The target is a Knr4/Smi1-like domain-containing protein from Legionella, possibly one domain of it: MPVLAKTPENISKVLGHYANLLDNWNGEHALSPDRSAIRNANYFWDLIQESDVDLPSVHLTEDGEINFLWEFDDNPIYLDIGFIGDGFSVYAVDIDEKEIIEEKEYFDKDVIECLLNILKLKVHLR

The starting design is a 63-residue minibinder: MRPRDAPVVLEEEFDEDGNPVPTLIIREGGEEKVIRLYSDPELNEESEEYREKYKNVLEAPLQ

Co-folded model of the target and the binder:
């Protein structure tokens, strides 16, 4: 059985694979990610690698969104940062199942820095 | 679209030798189907239809 390995090398390979997919990659009209989404996801990935933060899981959905996911024992217990088009979405869940959703139509670096600070705090307080 | 809610998700797994195994998670009618696309075609128990259907995933280069 394959085992998911969270290493920087494997995450870089995954992002490279998504960048080379064509439209209709699932045979049923799934979209390849936009060039802007790939660029923004790779920039964010560079920031993660430069930071002492936990490595994410990475996924691609049928609408061409590249999602970086974390699960934690404490709030937020789930964090999803999805790159689509020119911008990104943030989906977070706390232990009380309260959902926080934020959407940006562009690569808002102030929000990205806030997200990185949250991730850094998870390491520091652990 | 969030992976928790998406009808189709592509994730990547890696085998014991470090080879990528693209993995499709397909959700339909409350059911979840997991399709692993091994690089060795003899390990894929799926029909030739599935290999052709997902060849864009299998053949896309890694970076």
């Amino acid at each position: 059985m394959p085992v998911l390995a969270k290493t920087p090398e494997n995450i870089s390979k995954v992002l490279g694979h998504y960048a080379n997919l064509l439209d209709n990659w699932n045979g049923e009209h799934a979209l390849s990610p936009d060039r802007s989404a790939i660029r923004n996801a790779n920039y964010f990935w560079d920031l993660i690698q430069e930071s002492d933060v936990d490595l994410p899981s990475v996924h691609l959905t049928e609408d061409g969104e590249i999602n970086f996911l974390w699960e934690f024992d404490d709030n937020p217990i789930y964090l999803d940062i999805g790159f689509i088009g020119d911008g990104f979405s943030v989906y977070a869940v706390d232990i009380d199942e309260k959902e926080i959703i934020e959407e940006k139509e562009y690569f808002d670096k102030d929000v990205i820095e806030c997200l990185l600070n949250i991730l850094k705090l998870k390491v520091h307080l652990r | 679209m969030r992976p928790r809610d998406a009808p189709v998700v592509l994730e990547e797994e890696f085998d014991e030798d470090g080879n990528p195994v693209p993995t499709l998670i397909i959700r339909e009618g409350g059911e979840e189907k997991v399709i692993r696309l091994y690089s060795d075609p003899e390990l894929n128990e799926e029909s030739e239809e599935y290999r052709e259907k997902y060849k864009n995933v299998l053949e896309a280069p890694l970076q």

The binder's first strand pairs with the target backbone at Val3, Leu60 and Glu62, passing a target helix that carries Val14, His17 and Tyr18. The binder's N-terminal loop lies over the target's strands, and its helix meets the target loop around Trp25. All structures and effects described here come from computational prediction and may not reflect real binding.

Each step makes substitutions in the parent sequence, meaning the best binder so far.

Q: Arg36, in the binder's third strand, touches target Pro2, and Leu62, in its tail, touches target His17. Should I prioritize Arg36→Lys with Leu62→Ile when choosing binders to make?

A: There is no particular reason to; predicted binding is about the same, and the parent sequence stays. Ile62 reaches target Lys13 as well as His17, while Lys36 finds no steady partner. The gain and loss may cancel, or both may matter little.

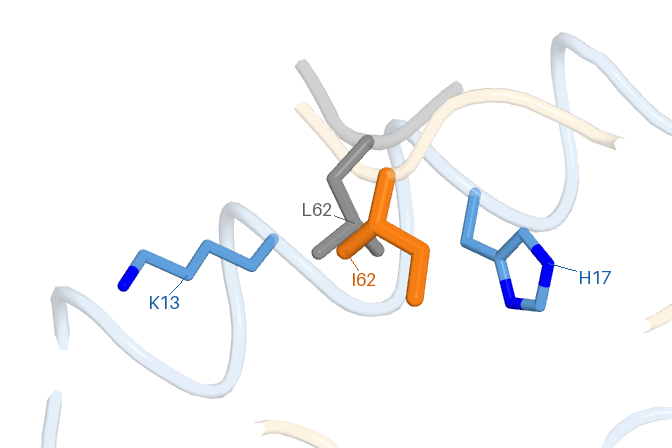
Leu62→Ile beside target Lys13 and His17, with the old side chain gray, the new one orange and target residues blue. In every panel, a dashed line is a polar contact in that particular model; some don't hold up in repeat predictions, and the text doesn't count them.

Q: Binder Met1 hydrogen-bonds through backbone to target Thr61, Asp63 and Glu65, while first-strand Phe14 pairs with target Val3 and touches Asn10 and Val14. My budget covers only predicted improvements. Does Met1→Phe with Phe14→Leu qualify?

A: It doesn't; predicted binding drops sharply, and the binder cannot be placed reliably. A ring may fit poorly at the N-terminus, but neither substitution is tested alone.

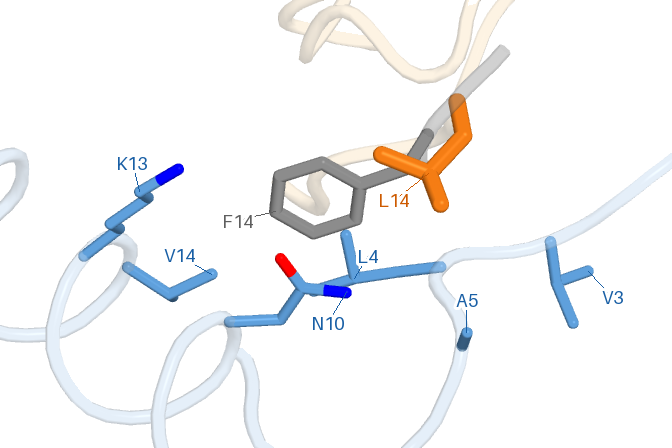
Phe14→Leu among target Val3, Asn10, Lys13 and Val14.

Q: In the binder's N-terminal loop, Pro3 nestles against target His59, Thr61, Asn67 and Leu69, and Arg4 lies on target Tyr78 and Tyr91. Is weaker binding expected from Pro3→Ser with Arg4→Gln?

A: Yes, much weaker binding is predicted, with no dependable bound arrangement. Losing proline's rigid ring and arginine's broad contact with aromatic rings plausibly loosens the loop.

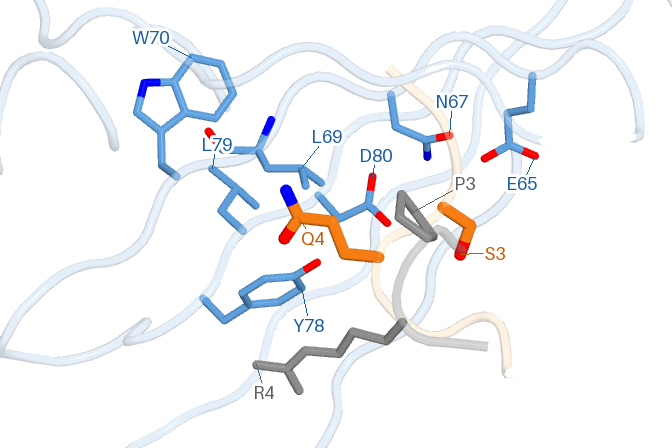
Pro3→Ser and Arg4→Gln laid onto the earlier pose, near target Asn67, Leu69 and Tyr78.

Q: Binder Pro7, just before the first strand, rests against target Glu62. Should I prioritize Pro7→Lys?

A: Yes; predicted binding rises, and this becomes the parent sequence. Lys7 makes a backbone hydrogen bond to target Glu62, which binder Met1 now also touches. Unlike proline, lysine has a backbone NH and more freedom to turn. That may matter more than its charge, since no salt bridge appears.

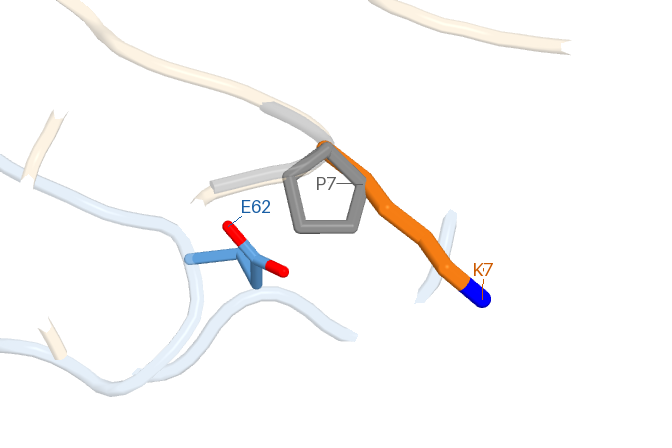
Pro7→Lys beside target Glu62.

Q: Binder Arg2 leans on target Tyr91, and Lys53, in the binder's helix, forms a salt bridge with target Glu28. Does Arg2→Lys with Lys53→Tyr earn a place in my budget?

A: It doesn't; computed binding falls steeply, and the binder's position becomes uncertain. Tyrosine cannot keep the salt bridge, a plausible cost, though losing the arginine may also contribute.

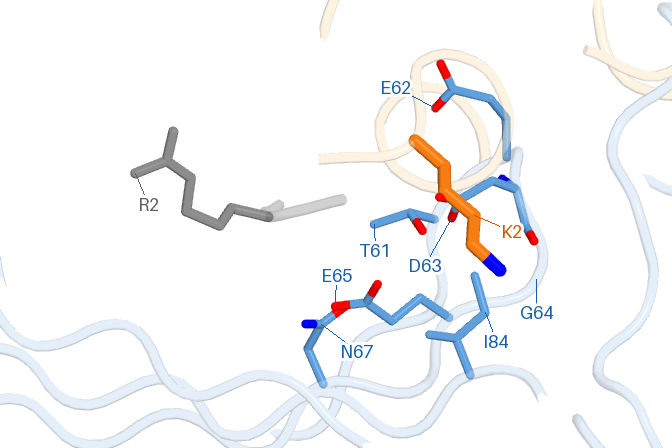
Arg2→Lys laid onto the earlier pose, near target Thr61, Glu65 and Asn67.

Q: Binder Met1 now lies against target Glu62 and Asp63, with backbone hydrogen bonds to Asp63 and Glu65. Is the Met1→Gln variant predicted to bind less well than the parent sequence?

A: Yes, far weaker binding is expected, and no trustworthy complex emerges. Glutamine offers the same backbone and a similar length, which suggests that methionine's nonpolar side chain helps seat the terminus.

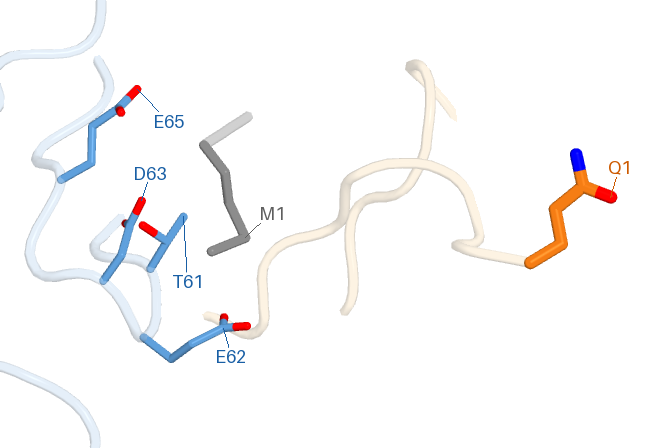
Met1→Gln laid onto the earlier pose, beside target Thr61, Glu62, Asp63 and Glu65.

Q: Ala6, in the binder's N-terminal loop, touches target Thr61. Should Ala6→Ile be a priority?

A: No; predicted binding falls. Ile6 still touches target Thr61, and binder Arg4 gains a salt bridge to target Glu99, but binder Met1 loses its hold on target Glu62 and Asp63. The branched side chain seems to shift the loop at the terminus's expense.

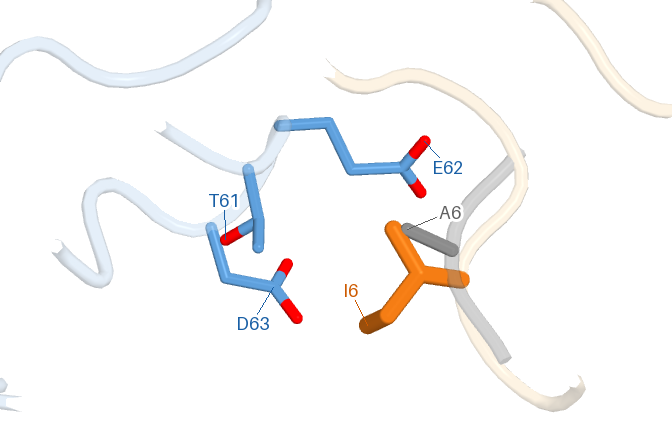
Ala6→Ile near target Thr61, Glu62 and Asp63.

Q: Leu10, in the binder's first strand, sits among target Tyr18, Trp25 and Leu60, and Asn56, in its helix, touches the same tryptophan. Does Leu10→Phe with Asn56→Phe qualify as a predicted improvement?

A: It doesn't; modelled binding goes down greatly, leaving no reliable placement. The added rings may overcrowd the space around target Trp25, though either could be responsible.

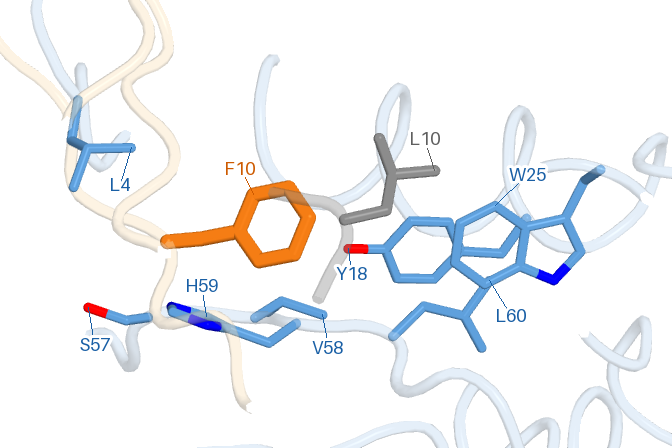
Leu10→Phe laid onto the earlier pose, among target Tyr18, Trp25 and Leu60.

Q: Glu12, in the binder's first strand, touches target Val14 and hydrogen-bonds to His17. Val57, in the binder's helix, touches target Trp25 and has a backbone hydrogen bond to His17. Would weaker binding be expected from Glu12→Ser with Val57→Tyr?

A: Yes, a large loss is predicted. Tyr57 spreads across target His17, Tyr18, Leu21 and Trp25, but Ser12 keeps only target Val14. Binder Val8 and Leu10 stop packing against target Trp25 and Tyr18, respectively, so the tyrosine may gain its contacts by displacing the strand.

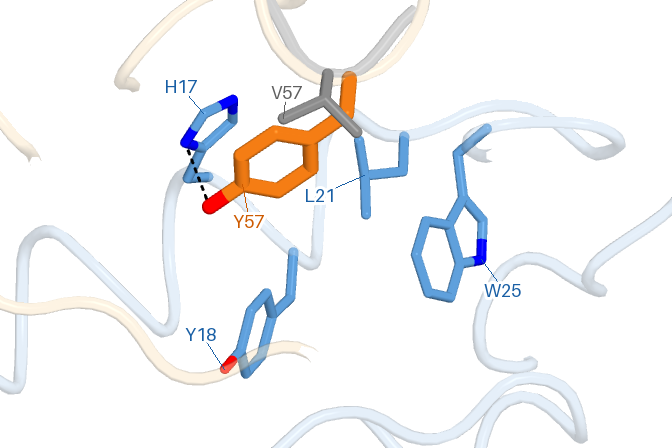
Val57→Tyr among target His17, Tyr18, Leu21 and Trp25.

Q: Val8, in the binder's first strand, pairs with target Glu62 and, like binder Asn56, touches target Trp25. Should I prioritize Val8→Leu with Asn56→His?

A: No, deprioritize it; predicted binding falls sharply, and the docking is uncertain. Leucine lacks the beta branching that favors strands, which could matter here, but histidine's share is unknown.

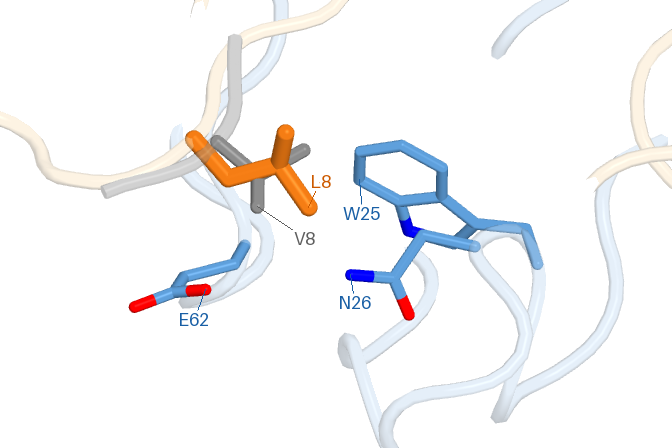
Val8→Leu near target Trp25, Asn26 and Glu62.

Q: Pro22, in the binder's second strand, rests on target His17. With funds only for predicted gains, does Pro22→Gln qualify?

A: It doesn't; computed binding goes down. Gln22 only grazes that histidine, and binder Met1 loses its hydrogen bond to target Asp63. Proline's rigidity may help hold the binder's shape beyond its own contact.

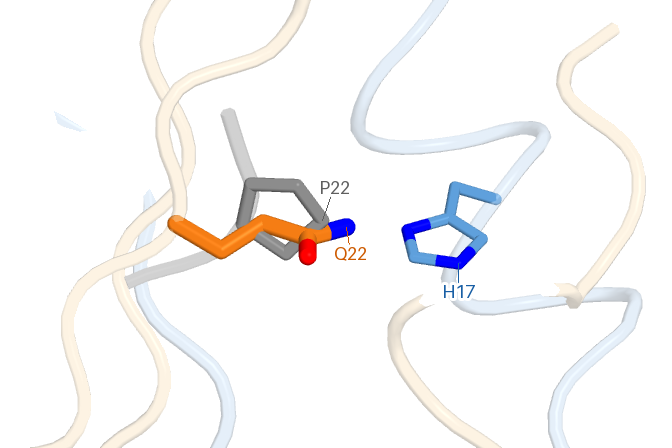
Pro22→Gln beside target His17.

Q: Binder Met1 meets target Glu62, Asp63 and Glu65, and first-strand Val9 touches target His59. Is the variant with Met1→Lys and Val9→His expected to bind less well?

A: Yes, far weaker binding is predicted, without a credible bound position. Lysine might seem suited to this acidic patch, but any attraction apparently fails to offset losing the methionine and valine side chains.

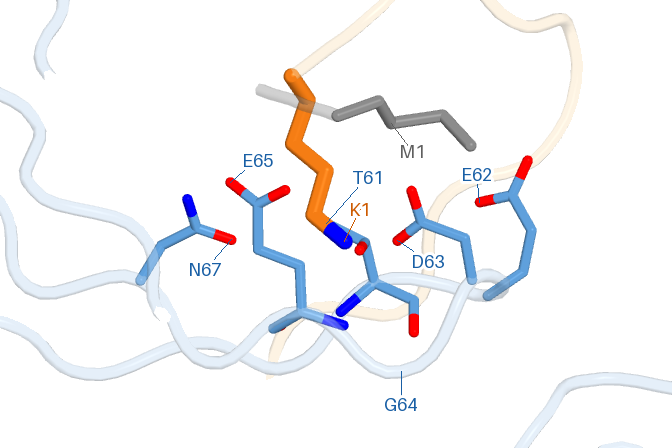
Met1→Lys laid onto the earlier pose, near target Glu62, Asp63 and Glu65.

Q: On the binder's helix, Lys53 forms its salt bridge with target Glu28, and Tyr54 lies against target Asn26. Should I put Lys53→Ser with Tyr54→Gln high on my list?

A: No; predicted binding falls a long way, and the complex cannot be modelled with confidence. Removing both the charge pair and the aromatic surface probably frees the helix from the target loop.

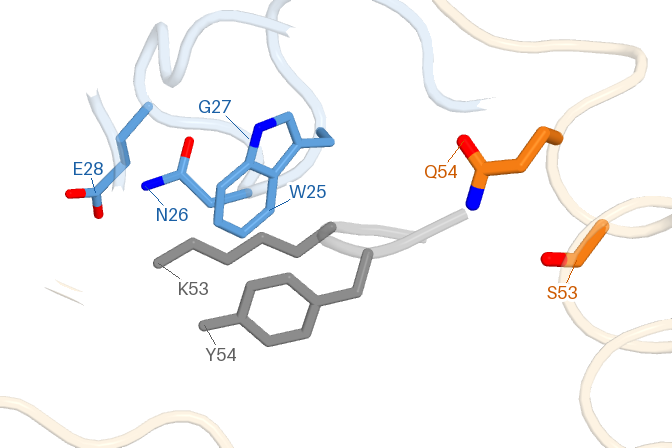
Lys53→Ser and Tyr54→Gln laid onto the earlier pose, near target Trp25, Asn26 and Glu28.

Q: Binder Phe14 pairs with the backbone of target Val3 and touches Asn10 and Val14. Does Phe14→Ile qualify for my budget?

A: It doesn't; predicted binding is essentially flat, so the parent sequence stays. Ile14 touches target Asn10, Lys13 and Val14 but loses the backbone pairing. Another sizeable hydrophobic side chain can apparently stand in for the ring.

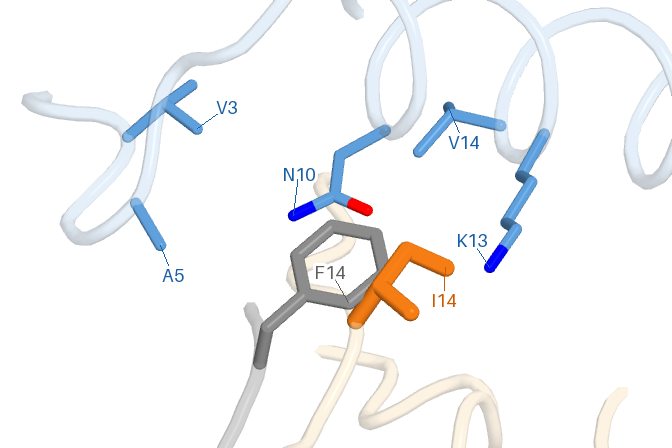
Phe14→Ile among target Val3, Asn10, Lys13 and Val14.

Q: Binder Glu12 contacts target Val14 and His17, and binder Val57 contacts target His17 and Trp25. Is weaker binding predicted for Glu12→His with Val57→Phe?

A: Yes, weaker binding is expected. His12 keeps the old contacts and adds target Tyr18, whereas Phe57 settles against target His17 and leaves Trp25. A ring may suit position 57 less well than valine, although both rings tried there come with a substitution at position 12.

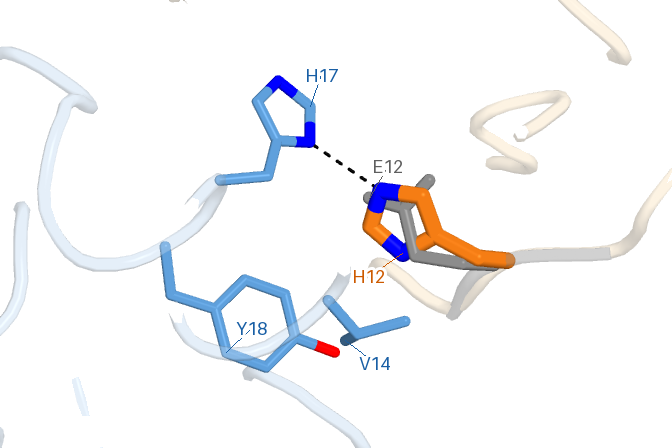
Glu12→His beside target Val14, His17 and Tyr18.

Q: Binder Ala6 touches target Thr61, and binder Pro22 touches target His17. Should I prioritize Ala6→Gly with Pro22→Leu?

A: No; predicted binding drops heavily. Gly6 merely brushes target Glu62, and Leu22 hardly reaches target His17. Binder Met1 leaves target Glu62 and Asp63 for His59 and Tyr78. Both substitutions add backbone freedom, which may let the binder slip.

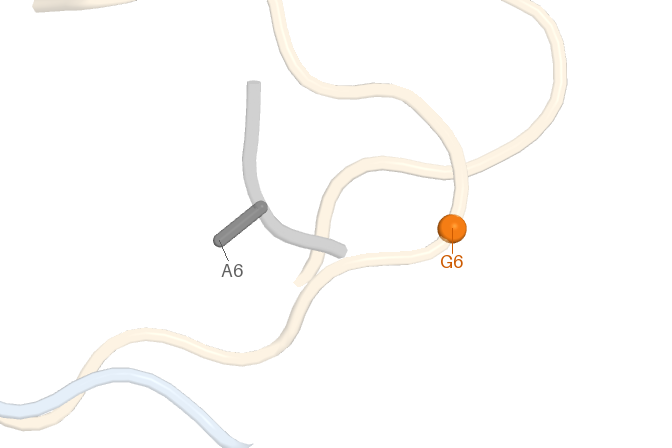
Ala6→Gly with the old binder laid onto the new pose and no target residue close enough to draw.

Q: Binder Val8 pairs with target Glu62 and touches Trp25, while binder Glu12 touches target Val14 and hydrogen-bonds to His17. Does Val8→Thr with Glu12→Ile qualify as a predicted improvement?

A: It qualifies; modelled binding goes up, and both substitutions enter the parent sequence. Thr8 keeps valine's branched shape and contacts while adding a hydrogen bond to target Asn26. Ile12 gives up glutamate's hydrogen bond but lays a nonpolar surface against target Val14 and His17. Either or both could explain the gain.

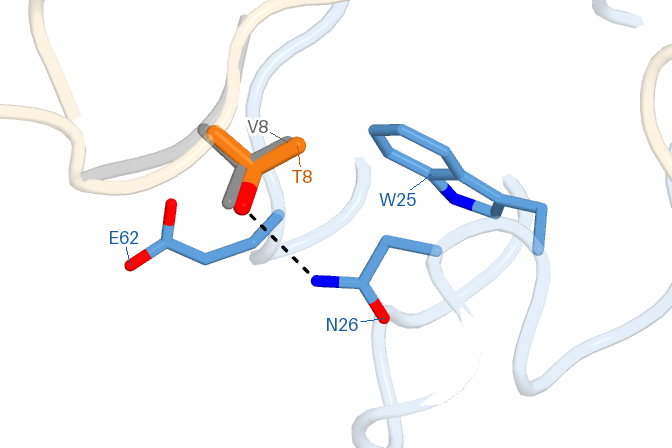
Val8→Thr near target Trp25, Asn26 and Glu62.

Q: Binder Arg4 lies on target Tyr78 and Tyr91, hydrogen-bonding to the latter, and binder Val57 contacts target His17 and Trp25. Should weaker binding be expected from Arg4→Leu with Val57→Gln?

A: Yes, a decline is predicted. Leu4 only skims target Tyr78, and Gln57 touches target Asn24 and Trp25 but loses the backbone hydrogen bond to His17. The binder's tail also loses contacts with target Asn20 and Leu21, so both ends of the chain may loosen.

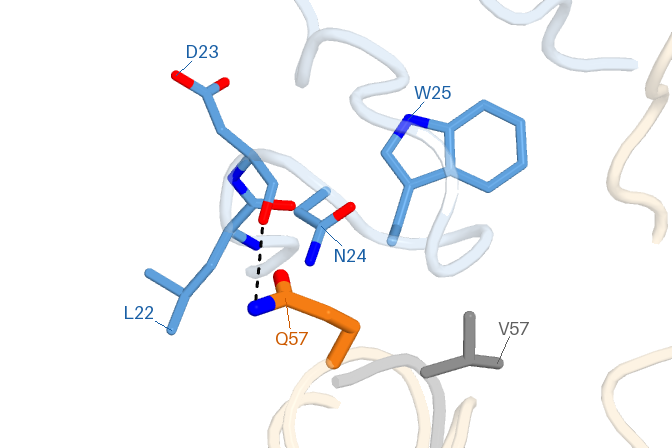
Val57→Gln near target Asn24 and Trp25, with the old binder laid onto the new pose.

Q: In the binder's helix, Tyr50 has no steady target contact, while Asn56 touches target Trp25 and hydrogen-bonds to the backbone of target Asp23. Should I prioritize Tyr50→Glu with Asn56→Gln?

A: Yes; predicted binding rises, and both are kept. Gln56 still touches target Trp25, but now lies against target Leu22 and bonds to that residue's backbone instead. Its extra reach may suit this loop. Glu50 makes no steady contact either, so contacts cannot explain any part it plays.

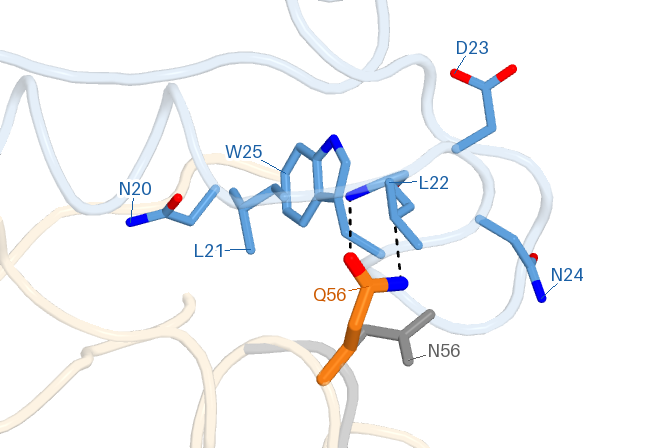
Asn56→Gln beside target Leu22, Asp23 and Trp25.

The best design overall carries Pro7→Lys, Val8→Thr, Glu12→Ile, Tyr50→Glu and Asn56→Gln. Its interface is modelled with confidence, and it is predicted to bind far better than the start.

Its sequence is: MRPRDAKTVLEIEFDEDGNPVPTLIIREGGEEKVIRLYSDPELNEESEEEREKYKQVLEAPLQ

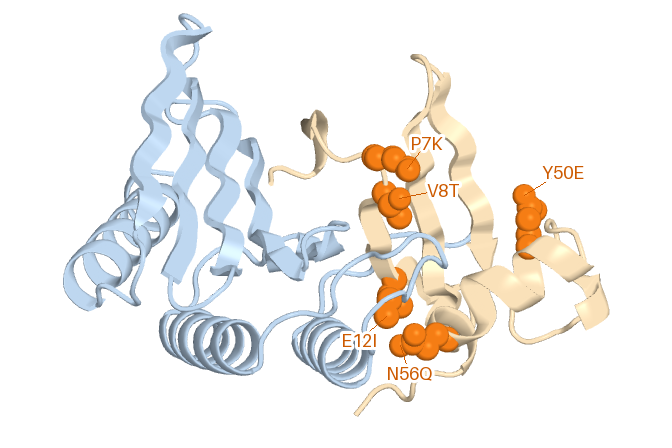
The whole final complex, with the target pale blue, the binder pale orange and side chains that differ from the start as orange spheres.

For this target, the predictions favor a binder strand paired with the target's backbone at Val3, Leu60 and Glu62, entered through lysine rather than proline at position 7. Along that strand they favor branched, hydrogen-bonding Thr8, Leu10 among the target's aromatic rings, nonpolar Ile12, and phenylalanine or isoleucine at 14. The binder's N-terminal loop does best with nonpolar Met1, rigid Pro3, long Arg4 and small Ala6, and its second strand with Pro22. On the binder's helix, the favored set is positive Lys53 opposite target Glu28, aromatic Tyr54, Gln56 reaching the target backbone, and compact Val57 beside target Trp25.

The predictions disfavor replacing binder Met1 or Pro22, adding bulk at 6, crowding rings into 10, 56 or 57, and removing the charge at 53. Many of these preferences rest on paired substitutions and are less certain than those tested alone. New contacts tend not to pay when they unseat the binder's N-terminal loop or first strand.